Sequence changes in a minibinder against a flavoprotein domain-containing protein

The target was a flavoprotein domain-containing protein, possibly a single domain of it: MKRDPLPRFAWALTGSGHFLRESLEIALRLPHTDLYLSAAAEEVLHMYNYDLDDLRRHFRIFRDNTASAAPVGLFYHGFYHTVVIAPATSNTVAKLVYGIADTLVSNIYAQAGKQRIPCIVFACDAQPEVYTEAPREWVTLYPRRIDLENTERLRSFEYTTVATTIDELRHAVEARLQCLNVSSS

The starting binder had 70 residues: GMSFIEMALQFIKENGLTEEQKLEFIDEFGDMVYEFSEEHQEEEDPELIDELNKEAAEEFLEEFKEKLNQ

Backbone model:
């Protein structure tokens, strides 16, 4: 291929093991993707036996540390065409809704908004997790009302697409790929 | 002072990069930012990080400019 493809996806992982594998499987099939890790996401990746060195073979990885201000600057003038935050915890969604930009992930969302970069947010905690009692120790977990309200508020933000299922996430990503193909023509 | 990204944007503007050169710049500047982030991930002093960012940007821009003149 004589020319590199379009500018990159920025894909942020947050501190949820819920749909982590499914989210990474989507990101791994994308061209030219950088990962952005919250501190909690690093811990979750270790808990699910992901090796960062293996992931670095596929992604440039930006971690949430004091040097993280420099990577936020990459959101100027066509370095990234799309931001994906998946999986996004209810805490992350709350920060995005209220404009709290005090972490790497919340900061890239805020910067993407200033640059009108399309953002896909997978609110992975917006569905109840149903655990059956058979065998015992099954627990049913329900989203809090504030978590559902924050997810709905986020849907109203310009340039933001909210997914609440893995299928919606996959569809939103595919729609961006189709849009990018039309733009290049 | 001028930020890390503002230095990069000014460079693109001042040197009249072609579209191909802009894409190359974006890739290589992104790689430099990535390498910087990996190199200093344990540094906690914001003022030192800012100085190191600017130094890394200056070095990158000088090296990229040399490539343009070849």
């Amino acid at each position: 291929m004589k020319r590199d493809p379009l500018p990159r996806f920025a894909w942020a992982l947050t501190g949820s093991g819920h749909f982590l594998r499914e989210s990474l499987e989507i990101a791994l099939r994308l061209p030219h993707t950088d990962l952005y890790l919250s501190a909690a996401a690093e811990e979750v990746l270790h808990m699910y036996n992901y090796d960062l060195d293996d992931l670095r073979r596929h992604f440039r990885i930006f971690r949430d540390n004091t040097a993280s201000a420099a990577p936020v600057g990459l959101f100027y003038h066509g370095f990234y065409h799309t931001v994906v935050i998946a999986p996004a915890t209810s805490n992350t969604v709350a920060k995005l809704v209220y404009g709290i930009a005090d972490t790497l992930v919340s900061n890239i969302y805020a910067q993407a908004g200033k640059q009108r970069i399309p953002c896909i947010v997978f609110a992975c905690d917006a569905q109840p997790e149903v655990y059956t009692e058979a065998p015992r120790e099954w627990v049913t977990l329900y989203p809090r009302r504030i978590d559902l309200e924050n997810t709905e508020r986020l849907r109203s933000f310009e340039y933001t697409t909210v997914a609440t299922t893995i299928d919606e996430l996959r569809h939103a990503v595919e729609a961006r790929l189709q849009c990018l193909n039309v733009s290049s023509s | 002072g001028m930020s890390f990204i503002e230095m990069a944007l000014q460079f693109i503007k001042e040197n009249g990069l072609t579209e191909e050169q802009k894409l190359e710049f974006i890739d290589e500047f992104g790689d430099m930012v990535y390498e910087f982030s990996e190199e200093h991930q344990e540094e906690e002093d914001p003022e030192l990080i800012d100085e190191l960012n600017k130094e890394a940007a200056e070095e990158f821009l000088e090296e990229f400019k040399e490539k343009l003149n070849q």

All structures were generated by computer, and the effects on binding were predicted from them rather than measured.

The first mutant combined F4D in binder helix 1 with F29M in helix 2. The two phenylalanines had rested against target A70 and L74, respectively. Relative to the starting design, the pair was predicted to be highly detrimental to binding. The binder could not be placed reliably on the target. A charge at a nonpolar contact may have been costly, but the two changes were not separated.

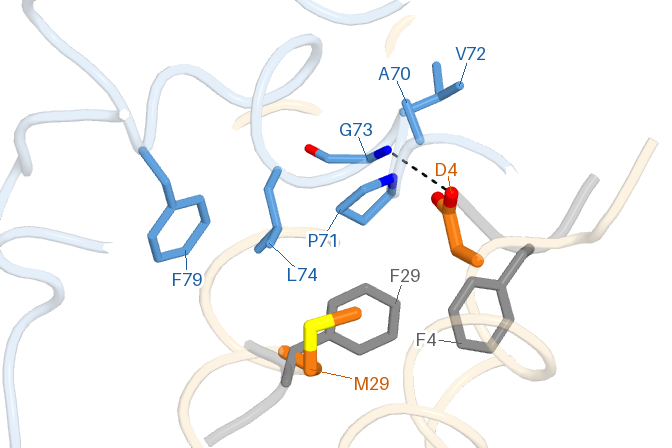
F4D and F29M near target A70, P71, G73, L74 and F79, with old side chains in gray, new ones in orange and target residues in blue. Here and below, any dashes link polar atoms that lie close in one sampled model; some don't hold up in repeat predictions, and the text doesn't count them.

The next mutant carried S37F in helix 2 and N53L in helix 3. S37 had contacted target F62, while N53 had grazed target A70. With both present, the binder's hold was expected to tighten greatly, and this became the working design. F37 reached target F62, A70 and P71, whereas L53 still only grazed A70. The binder shifted, bringing its F4 against target G73 but drawing its F29 off target L74 and its V33 off target A70 and P71. Added nonpolar surface probably helped, though neither change could be credited alone.

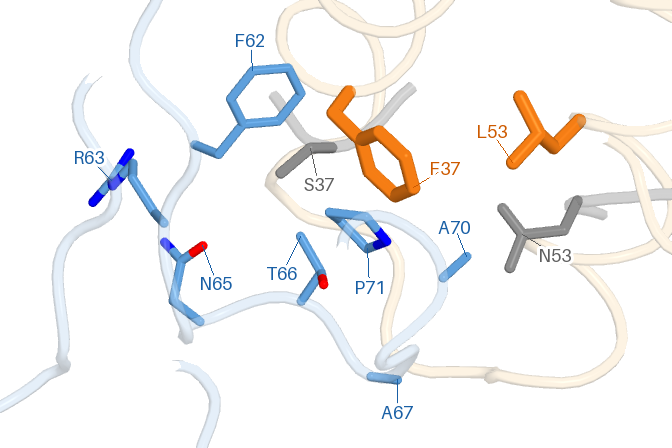
S37F and N53L beside target F62, T66, A67, A70 and P71.

F4H was then tested alone, replacing a ring that lay against target A70 and G73. Bearing this substitution, the binder was predicted to bind much less strongly. H4 kept only the A70 contact, and binder I5 lost target F79. In this setting, the smaller, more polar ring apparently seated helix 1 less well.

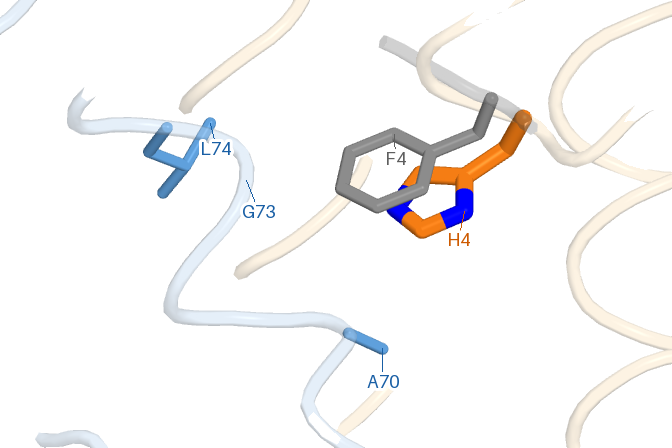
F4H with target A70, G73 and L74.

L9E in helix 1 was paired with F37Y. L9 had touched target Y76 and H77, and F37 had covered target F62, A70 and P71. The pair was computed to be strongly detrimental relative to the working design. E9 formed a hydrogen bond to target H77 but left Y76, and Y37 retained only target P71. The new bond probably did not repay the lost nonpolar contact.

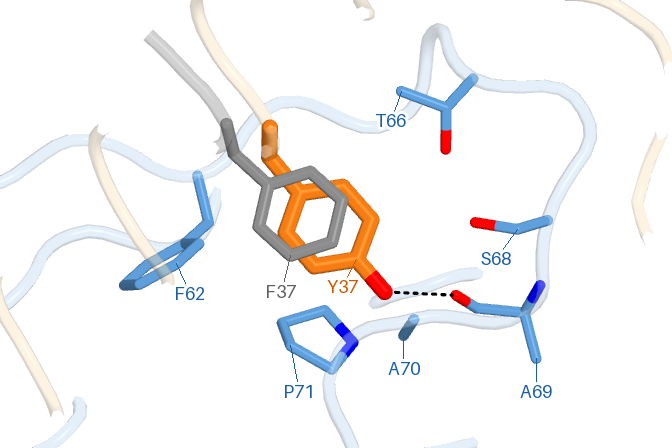
F37Y among target F62, T66, A70 and P71.

F29W and Y34H altered two aromatic residues of helix 2. F29 had contacted target F79, and Y34 had lain along target R60, I61 and F62. With these changes, the modelled hold loosened. W29 stayed on target F79, while H34 kept target R60 and F62 and exchanged its packing against I61 for a hydrogen bond to that residue's backbone. Binder F4 also lost target G73. Histidine may have covered the target strand less fully, although tryptophan could also have contributed.

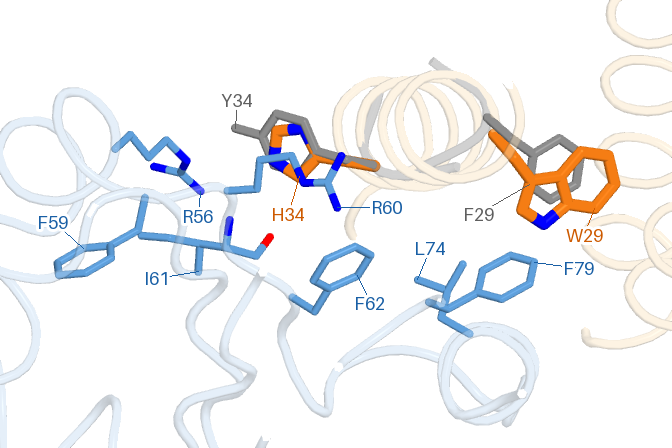
Y34H and F29W with target R60, I61, F62, L74 and F79.

Another mutant joined L9T with P46L in helix 3. L9 had met target Y76 and H77, and P46 had lightly brushed target A67 and S68. This binder was predicted to bind far more weakly. T9 hydrogen-bonded to target H77 without reaching Y76, L46 only skimmed target T66 and A67, and binder L23 lost target P5. As with glutamate, a polar residue at position 9 seemed a poor replacement for leucine.

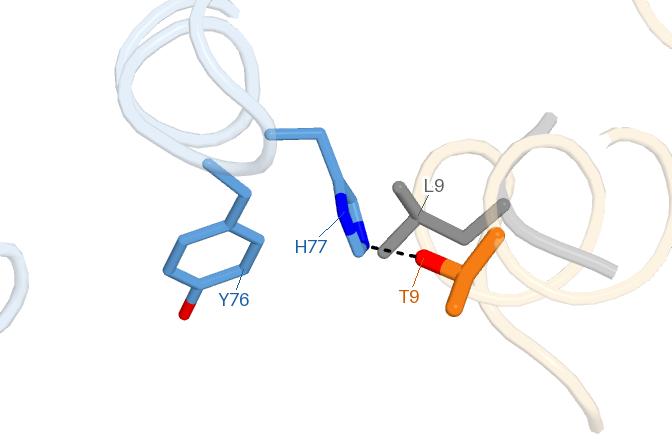
L9T next to target Y76 and H77.

L23R in helix 2 was combined with L53M. L23 had rested on target P5, and L53 had made marginal contact with target A70. The combination was predicted to be very harmful to binding. No dependable binding arrangement emerged, so contacts could not explain the result.

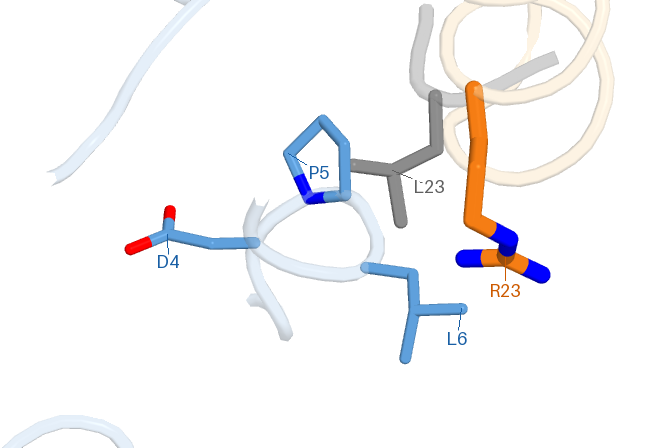
L23R near target D4, P5 and L6.

The single change I26Y replaced a helix 2 residue that had contacted target F79. With tyrosine there, the hold was expected to tighten, and the change entered the working design. Y26 kept target F79 and also reached G78. Its broad ring probably covered more of this target loop, where glycine leaves the backbone accessible.

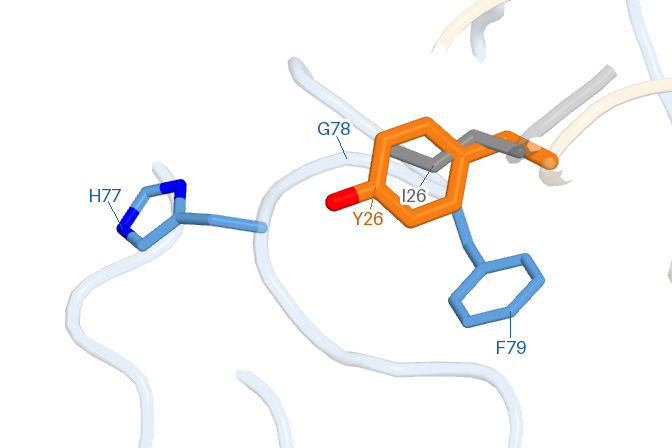
I26Y beside target H77, G78 and F79.

K13E reversed the charge of a helix 1 residue with no persistent target contact. Bearing it, the binder was predicted to bind with about the same strength, and K13 was retained. E13 likewise made no lasting contact, which probably explained the tolerance.

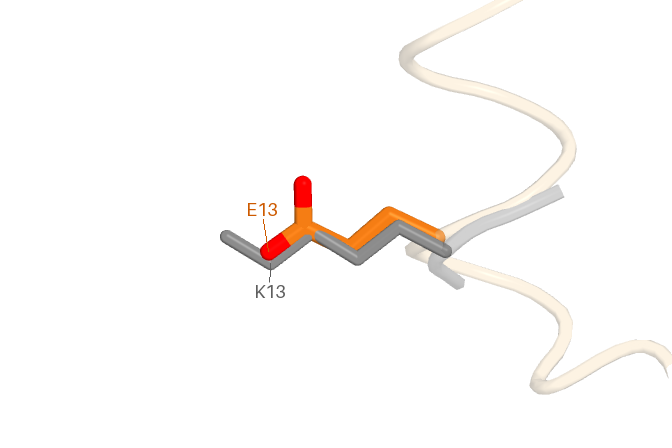
K13E, with no target residue near enough to be drawn.

V33F in helix 2 was paired with Q41S in the following loop. V33 had touched target L74, and Q41 had hydrogen-bonded to target R63. Relative to the working design, the pair was computed to be highly detrimental. F33 contacted target F62, A70, P71 and L74, but S41 lost the hydrogen bond and merely brushed target N65 and T66. That loss, crowding by the larger ring, or both may have outweighed the added contacts.

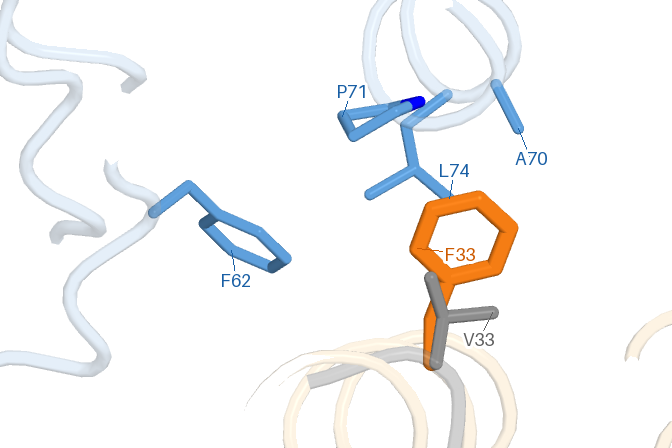
V33F among target F62, A70, P71 and L74.

I49V and D50E changed neighbors in helix 3. I49 had lain against target S68, and D50 had grazed target S68 and A70. With both present, the predicted hold stayed about the same, and neither was kept. V49 and E50 reproduced the earlier contacts, suggesting that small differences in side-chain size mattered little here.

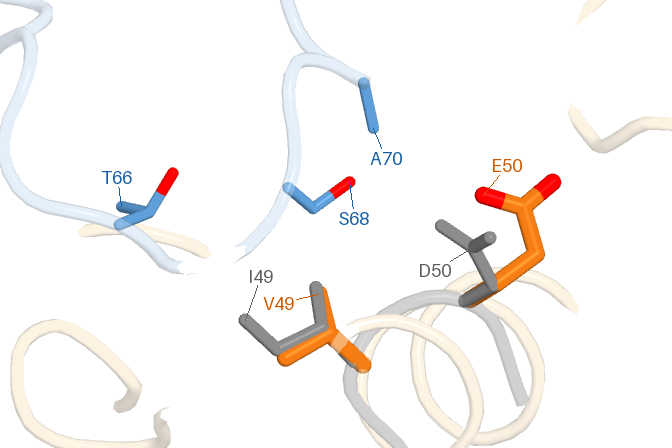
I49V and D50E with target T66, S68 and A70.

E42D shortened a binder loop residue that had not consistently touched the target. The mutant was predicted to bind about as strongly as the working design and was not carried forward. D42 also lacked a stable contact and preserved the charge, so the interface probably saw little difference.

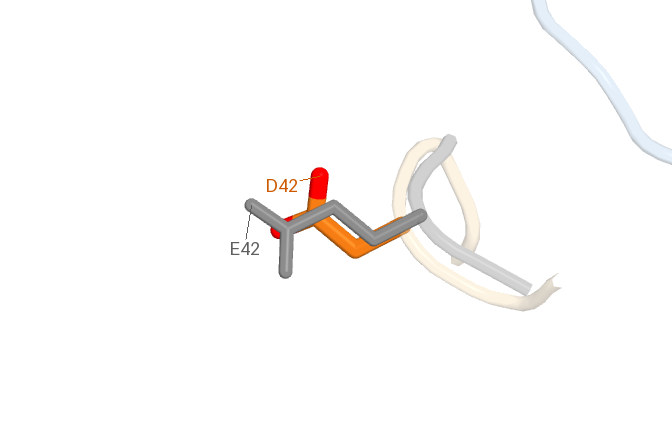
E42D, with no target residue within drawing range.

F4H was next combined with F37T. In the working design, F4 contacted target A70 and G73, and F37 contacted target A70 and P71. The pair was predicted to benefit binding, and both changes were adopted. H4 lay against target A70 and hydrogen-bonded to its backbone, while T37 touched target F62 and P71. Binder F29 regained target L74, and binder V33 regained target A70 and P71, although binder P46 lost target A67. F4H alone had been strongly unfavorable before Y26 was introduced, so its effect appeared to depend on its surroundings. The smaller threonine may have let helix 2 settle and histidine find its bond, but F37T was never tested alone.

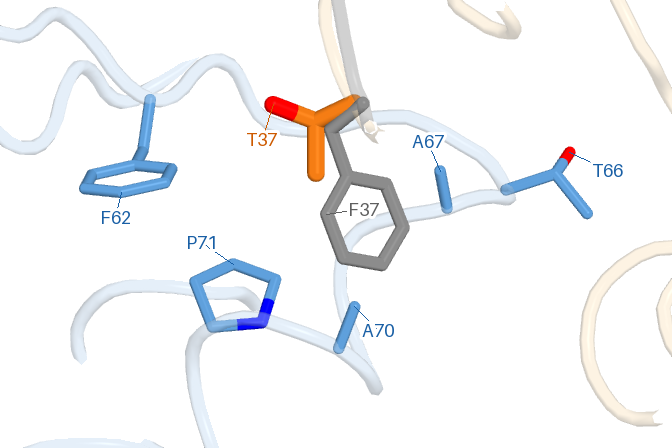
F37T with target F62, T66, A67, A70 and P71.

L9M was paired with H40Y at the end of helix 2. L9 had rested on target Y76, and H40 had skimmed target A67. With these changes, the hold was expected to loosen. M9 contacted target H77 and F79 instead of Y76, Y40 remained marginal, and binder D27 gained a salt bridge to target R3. Since methionine is also nonpolar, leucine's shape may have mattered as well as its hydrophobicity.

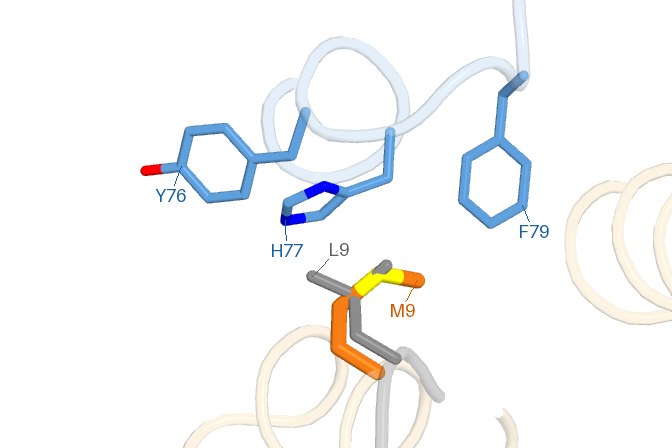
L9M near target Y76, H77 and F79.

L9V was tested with the loop change D45N. L9 had contacted target Y76, and D45 had brushed target T66. Bearing both substitutions, the binder was predicted to bind less strongly. V9 touched target H77 instead, and N45 had no lasting contact. Every replacement of L9 had given up target Y76, a plausible shared cause, although each came with a second change.

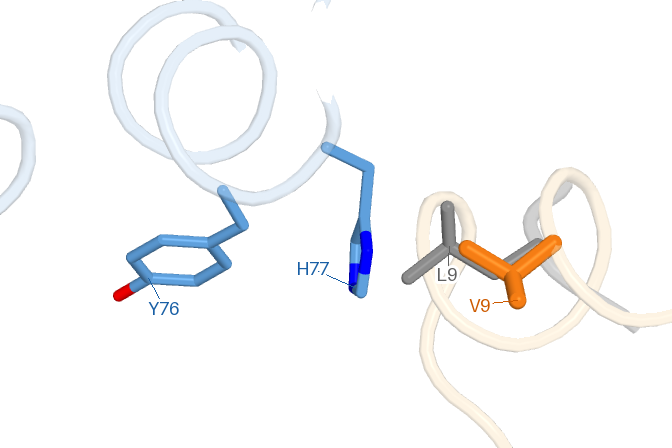
L9V beside target Y76 and H77.

Y34R was combined with the loop change E43Q. Y34 had spanned target R60, I61 and F62, while E43 had grazed target T66. The pair was computed to be severely detrimental to binding. Neither new residue held a steady contact, and the binder shifted, separating its T37, E38 and Q41 from target F62, R56 and R63, respectively. Replacing an aromatic ring with a positive charge near several target arginines probably unsettled this region.

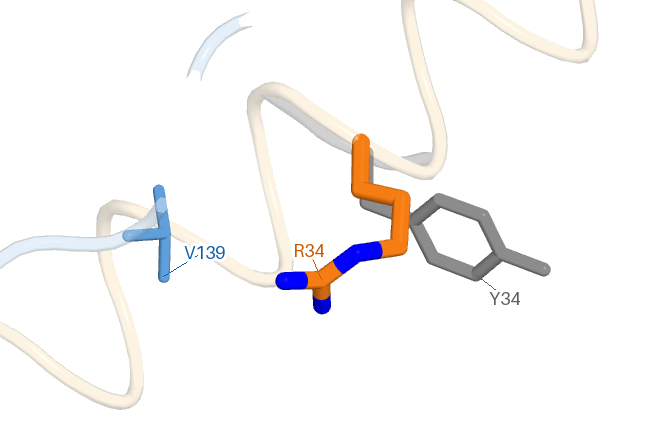
Y34R with target V139, the old binder laid onto the new pose.

E38Q removed the charge from a helix 2 residue that had formed a salt bridge with target R56. With glutamine present, the modelled hold weakened. Q38 hydrogen-bonded to the backbone of target I61, and the backbone of binder G30 gained a hydrogen bond to target R60. These bonds apparently did not make up for the charge pair.

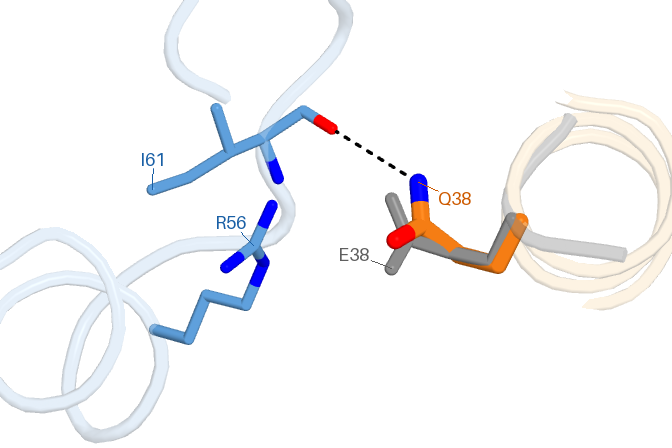
E38Q with target R56 and I61.

D27G and F29W were made together in helix 2. D27 had formed a salt bridge with target R8 and a backbone hydrogen bond to target R60, and F29 had contacted target L74 and F79. This binder was predicted to bind much less strongly. G27 only grazed target F79, and W29 only grazed target L74. Binder I5 and Y26 lost target F79 and G78, respectively, though the backbone of binder E43 gained a hydrogen bond to target T66. The missing salt bridge, glycine's low helix propensity and tryptophan's bulk could each have contributed.

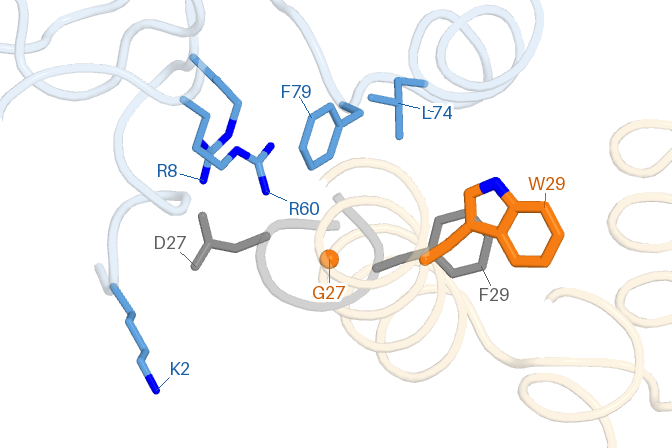
D27G and F29W near target K2, R8, R60, L74 and F79.

The best design carried F4H, I26Y, S37T and N53L relative to the start. Its interface was modelled with confidence, and it was predicted to bind far better than the starting binder.

Its sequence was: GMSHIEMALQFIKENGLTEEQKLEFYDEFGDMVYEFTEEHQEEEDPELIDELLKEAAEEFLEEFKEKLNQ

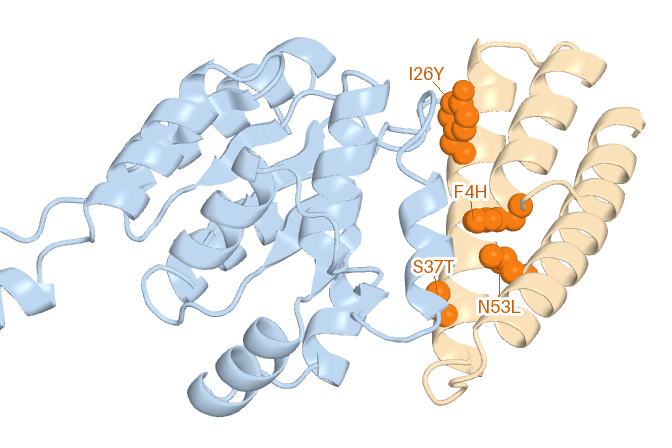
The whole final complex, with the target in pale blue, the binder in pale orange and the side chains that differ from the start as orange spheres.

Overall, the predictions favored a binder whose helix 2 covered the target's nonpolar surface, with aromatic Y26 on target G78 and F79, F29 on target L74 and F79, and Y34 along target R60 to F62. Compact V33 and T37 lay around target P71. On helix 1, nonpolar I5 and L9 met target Y76, and H4 bonded to the backbone of target A70, although histidine was favored only alongside T37 and Y26. Helix 3 added nonpolar contacts through P46, I49 and L53. The target's arginines were matched by acidic or polar partners: binder D27, D31, E38 and Q41 paired with target R8, R60, R56 and R63, respectively. Single changes directly supported tyrosine at 26 and the charge at 38, while the changes tried at binder positions 13, 42, 49 and 50 made little difference.

The predictions disfavored neutralizing binder E38. On the less certain evidence of paired changes, they also disfavored replacing L9, placing charges at binder positions 4, 23 or 34, enlarging F29 or V33, and removing the polar contacts of D27 or Q41. A new hydrogen bond or extra contact often failed to improve predicted binding when existing packing or a salt bridge was lost in exchange.